Point mutations in a nanobody against sex-regulated protein janus-A

The nanobody covered a mixed surface of sex-regulated protein janus-A from Pancrustacea: a largely hydrophobic N-terminal helix, an exposed strand edge, neighbouring loops and part of a later helix. CDR3 paired with the strand and reached both helices, while CDR2 lay against the loops. All structures and binding outcomes here were computed, with no affinity measurements to support them.

Target sequence: MNRLQLLSKGLRLIHKMSEEALAGVPLVHISPEGIFKYVMINVFDGGDASKAVIRGFADCTWHADIFEREEEVFKKLGLRAECPGGGRIEHNPEKKYLKVYGYSQGFGKADHAQTKRILATKYPDYTIEISDEGY

Starting nanobody sequence: EVQLVESGGGVVQPGGSLRLSCAASGFSISTGVAYWYRQAAGIERELIARINHNGYKYYVDSVKGRFTISRDNSENTMYLQMNSLRAEDTGLYYCAKDLLIDLGILSLKIWGQGTLVTVSS

Residues were numbered sequentially along each chain, not by an antibody scheme. Each step made one binder mutation in the running best and was compared with that design.

Step 1. I101Y placed a tyrosine in CDR3, where isoleucine had rested against G10 of the target's N-terminal helix. Predicted affinity fell sharply, and the starting design remained the running best. The variant could not be placed reliably on the target. Glycine lets a partner approach a helix closely, so there may have been too little room for an aromatic ring.

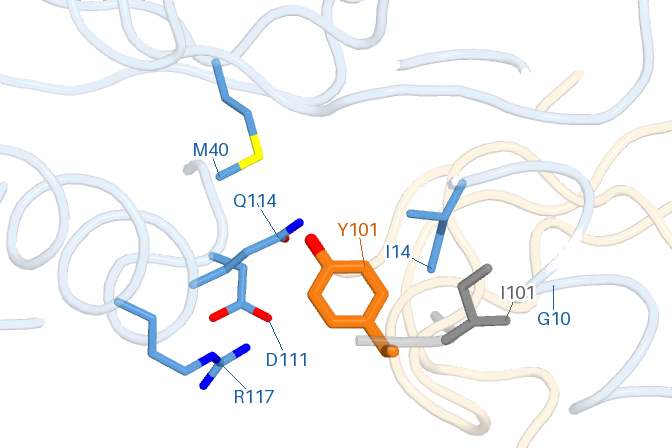
I101Y overlaid on the earlier pose, with the old side chain in gray, the new one in orange and target residues, including G10, I14 and Q114, in blue. Each close-up shows one of several predicted models, with close polar atoms joined by dashes; the text goes by what most predictions agree on, which may be fewer bonds.

Step 2. Y58M replaced a CDR2 tyrosine that had no persistent contact with the target. Predicted affinity was essentially unchanged, and tyrosine was retained. The methionine only grazed target G106 and F107. Binder V2 and R50 gained contacts while binder Y35, N52 and H53 lost some, changes that may have cancelled out.

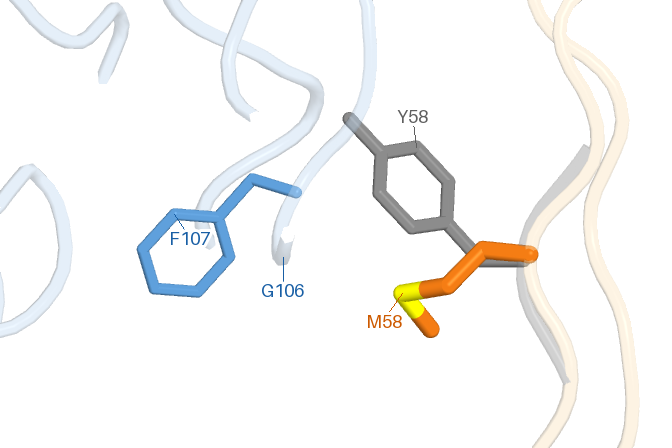
Y58M near target G106 and F107, with the old binder overlaid on the new pose.

Step 3. R50Y exchanged a CDR2 arginine that lightly touched target E82. A large fall in predicted affinity followed, so arginine stayed. No dependable binding pose emerged. The positive charge may have mattered near the acidic E82 despite the scant contact, or the rigid ring may have fitted poorly.

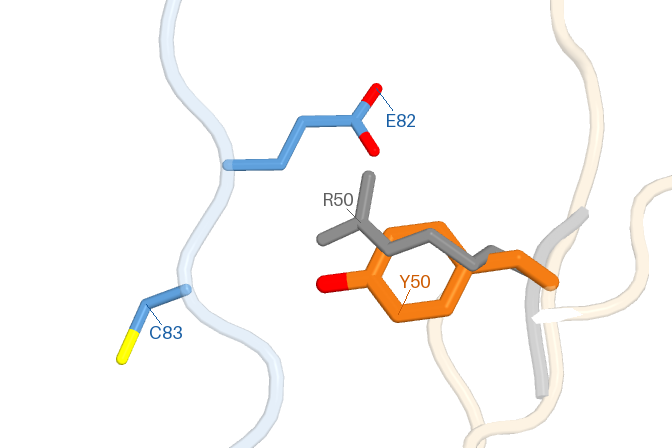
R50Y overlaid on the earlier pose, beside target E82 and C83.

Step 4. K109F altered a CDR3 lysine that lay against target D48 and shared a backbone hydrogen bond with it. Predicted affinity dropped steeply, and the mutation was discarded. The variant's position on the target was uncertain. A flexible, positive side chain plausibly suited the neighbouring aspartate better than a nonpolar ring did.

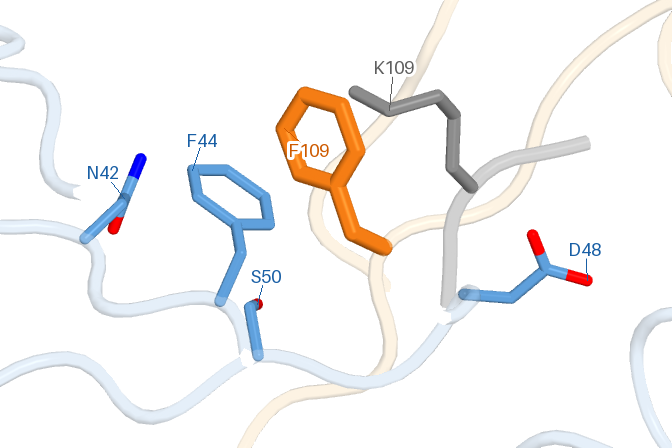
K109F with target F44, D48 and S50.

Step 5. S107L changed a CDR3 serine that hydrogen-bonded to target S50 through both its backbone and its side chain. Predicted affinity fell, leaving the running best as it was. The model settled on no reliable pose. Leucine lacked the hydroxyl, and its added bulk may have crowded the pairing of CDR3 with the target strand.

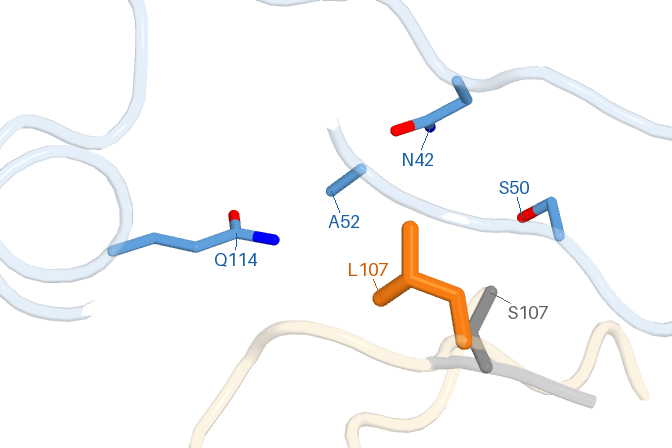
S107L with target N42, S50 and A52.

Step 6. N54G removed the side chain of a CDR2 asparagine that sat against target G108 and hydrogen-bonded to the backbone of target K109. Predicted affinity rose, and the variant became the running best. Glycine made no lasting contact, but binder N52 now bonded to that same backbone while giving up its packing against target P84. The freedom of glycine may have let the turn settle more favorably against the target loop.

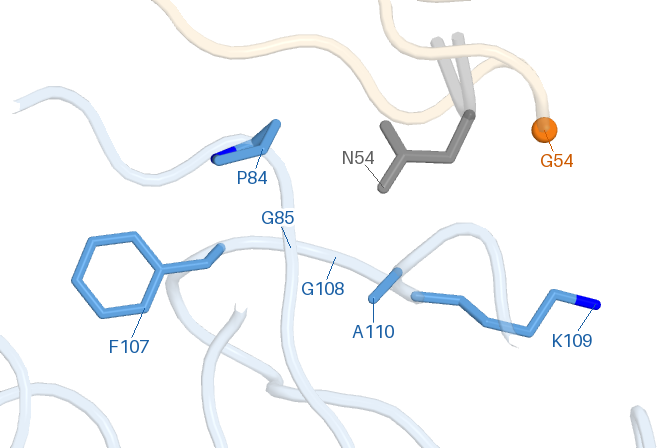
N54G with target P84, G108 and K109.

Step 7. Y35D put an acid in CDR1, where tyrosine at this stage only brushed target N42 and E82. Predicted affinity held level, and the mutation was not adopted. Aspartate had no regular partner on the target, but binder R50 formed a salt bridge with target E82. Binder V2 also gained contact with target L6, while binder H53 lost target A110. The salt bridge may have offset the loss of the ring.

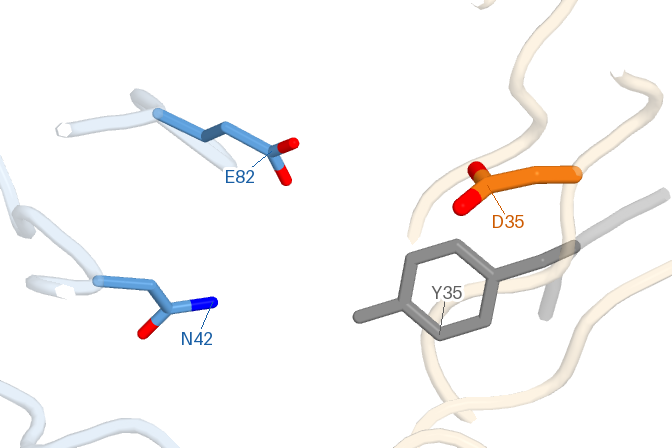
Y35D with target N42 and E82.

Step 8. I105R replaced a CDR3 isoleucine that touched target L27 and paired with the backbone of target A52. There was little change in predicted affinity, so isoleucine remained. Arginine kept the backbone bond and leaned on target T121 instead of L27, with some packing shifts elsewhere. Tolerance of so different a residue suggested that the backbone pairing mattered more here than the side chain.

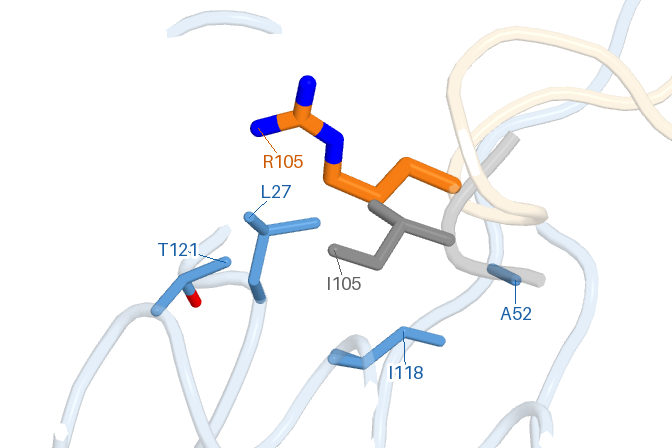
I105R with target L27, A52 and T121.

Step 9. L103G stripped the side chain from a CDR3 leucine whose contact was a hydrogen bond from its backbone to target R117. The mutation raised predicted affinity and joined N54G in the running best. The bond persisted and no new contact appeared, so the contacts did not explain the gain. Glycine may have eased the bend of the loop.

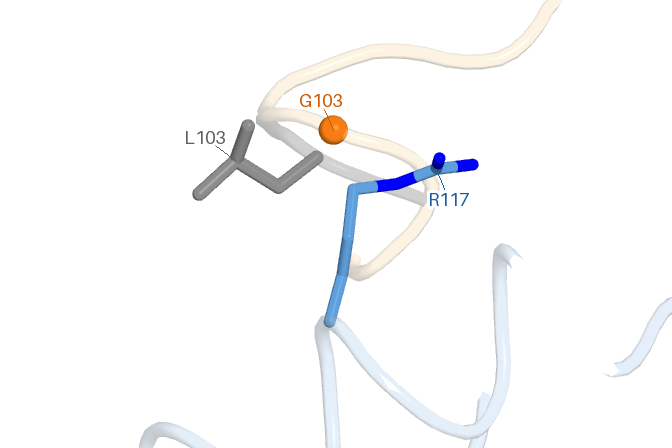
L103G beside target R117, with the old binder overlaid on the new pose.

Step 10. L106I moved the branch point of a CDR3 side chain nestled among target I14, M17 and K51. Predicted affinity stayed about the same, and leucine was kept. Isoleucine retained only the I14 contact. Elsewhere, binder E1 gained a bond to the backbone of target M1, and binder K109 lost its packing with target F44. Partial hydrophobic contact appeared sufficient at this site.

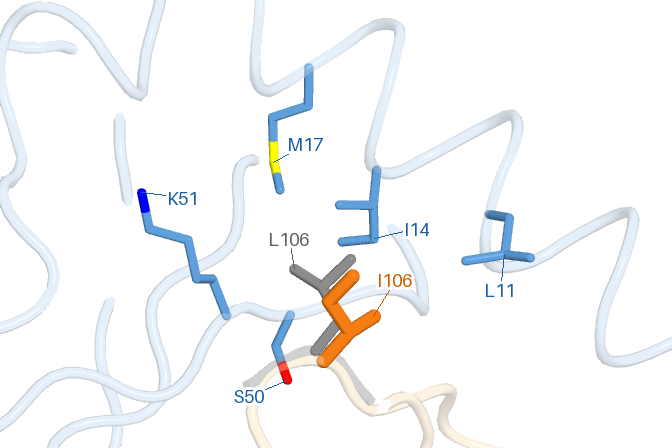
L106I with target I14, M17 and K51.

Step 11. S107W substituted tryptophan for the CDR3 serine bonded to target S50. Predicted affinity fell far below that of the running best, which was retained. As with leucine, no trustworthy pose was found. Both results were consistent with limited space beside the paired strands.

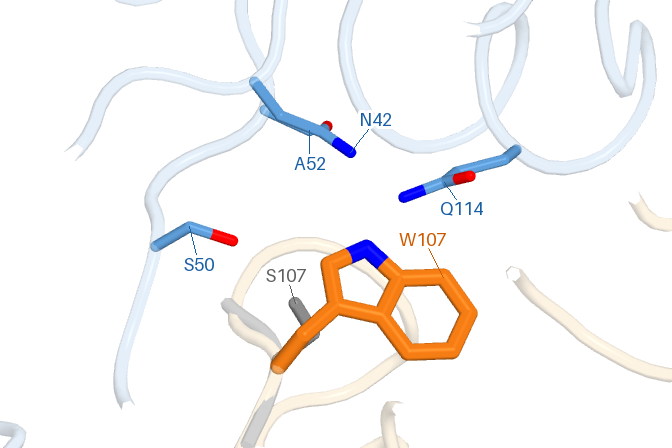
S107W with target N42, S50 and Q114.

Step 12. V33M lengthened a CDR1 residue that had scarcely reached target P84. Predicted affinity went up, and the mutation was carried forward with N54G+L103G. Methionine now packed against the proline, probably because its longer, flexible side chain spanned a gap that valine had left open.

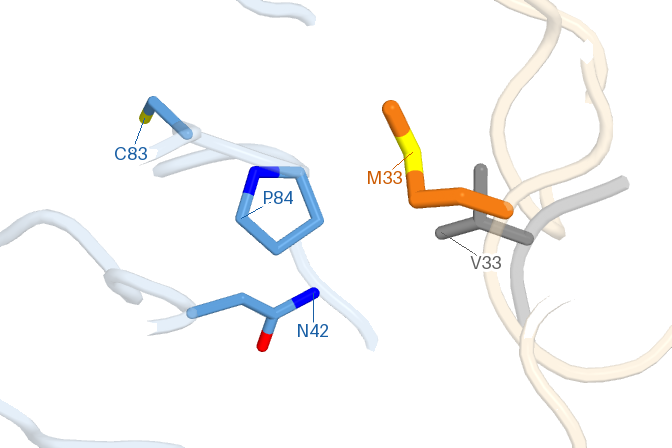
V33M with target N42, C83 and P84.

Step 13. S107D introduced a carboxylate in place of the CDR3 hydroxyl that bonded to target S50. The fall in predicted affinity was large, and serine again stayed. Aspartate preserved the backbone pairing and hydrogen-bonded to target N42, although the side-chain bond to S50 was gone. A larger, charged group was probably costly to bury in this confined site, even with a new bonding partner.

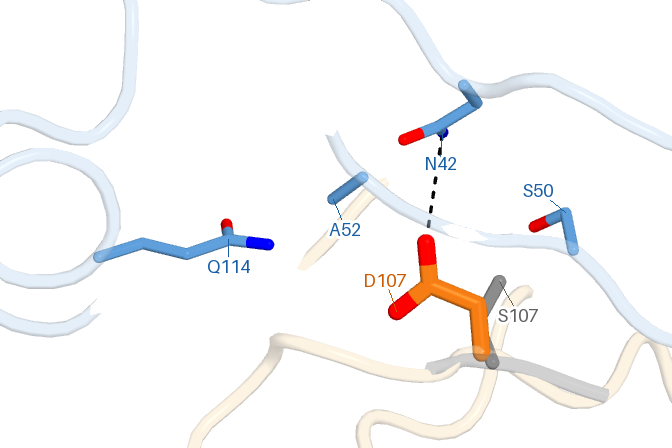
S107D with target N42, S50 and A52.

Step 14. D98L replaced a CDR3 aspartate that lay close to target E82, another negative charge. Predicted affinity rose, and the mutation entered the running best. Leucine packed against target N42 and F44, while binder S107 lost its side-chain bond to target S50. Relief of repulsion and new nonpolar contact probably both helped, though this step could not separate them.

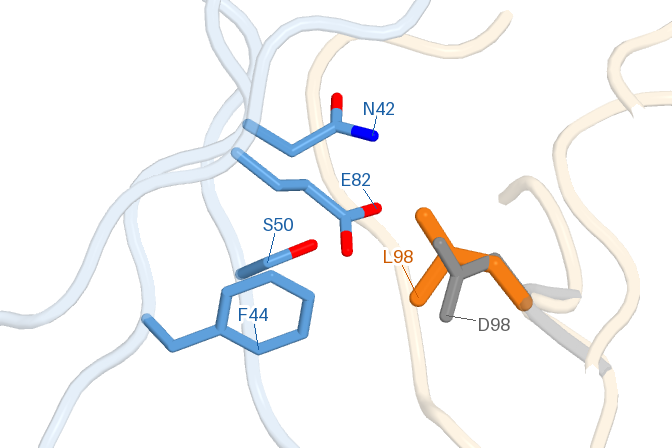
D98L with target N42, F44 and E82.

Step 15. Y35L changed the CDR1 tyrosine, which by now both hydrogen-bonded to target E82 and lay against it. Predicted affinity fell markedly, so tyrosine was kept. Leucine made no sustained contact. Binder Y37 and R50 gained hydrogen bonds, but binder E1, N52 and H53 lost contacts with target N2, P84 and A110, respectively. The contrast with Y35D may have reflected the tyrosine's closer engagement in this background, or the absence of a compensating salt bridge from binder R50.

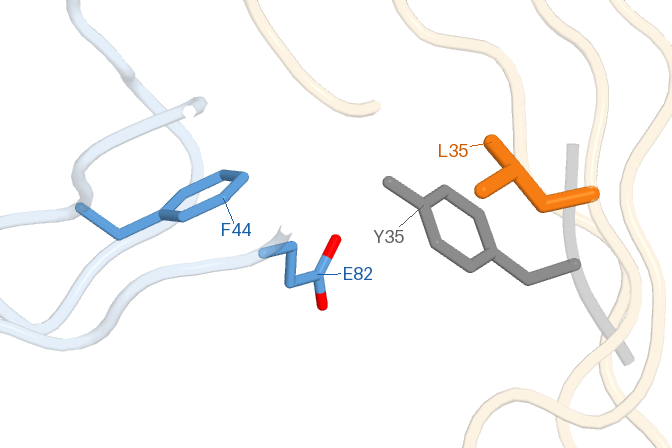
Y35L with target F44 and E82.

The best design overall was V33M+N54G+D98L+L103G. Its predicted affinity was far above that of the starting nanobody, and its interface was modelled with confidence.

Final nanobody sequence: EVQLVESGGGVVQPGGSLRLSCAASGFSISTGMAYWYRQAAGIERELIARINHGGYKYYVDSVKGRFTISRDNSENTMYLQMNSLRAEDTGLYYCAKLLLIDGGILSLKIWGQGTLVTVSS

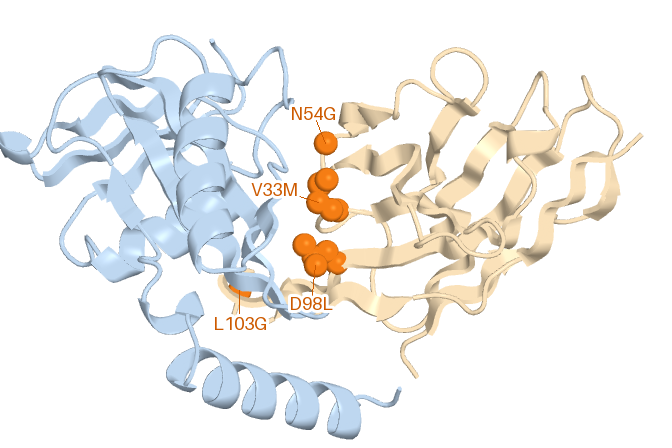
The whole final complex, with the target in pale blue, the binder in pale orange and the side chains that differ from the start as orange spheres.

Taken together, the predictions favored a binder anchored by CDR3, with the backbones of I105, S107 and K109 paired to target A52, S50 and D48. Binder L99, L106 and L108 covered the target's N-terminal helix, while binder N52, H53 and Y56 held its loops. Around this core, they favored leucine at binder position 98 against target F44, a longer nonpolar side chain at 33 to reach target P84, and glycine at 54 and 103. Binder position 107 did best with serine, apparently for its small size and neutrality, since its side-chain bond was absent from the best design. Binder positions 58, 105 and 106 tolerated the mutations tried without benefiting.

The predictions argued against bulk or negative charge at binder position 107, tyrosine at 101, an acid at 98 facing target E82, and aromatic replacements for the basic binder residues R50 and K109. They also favored keeping binder Y35 over leucine where the tyrosine engaged target E82.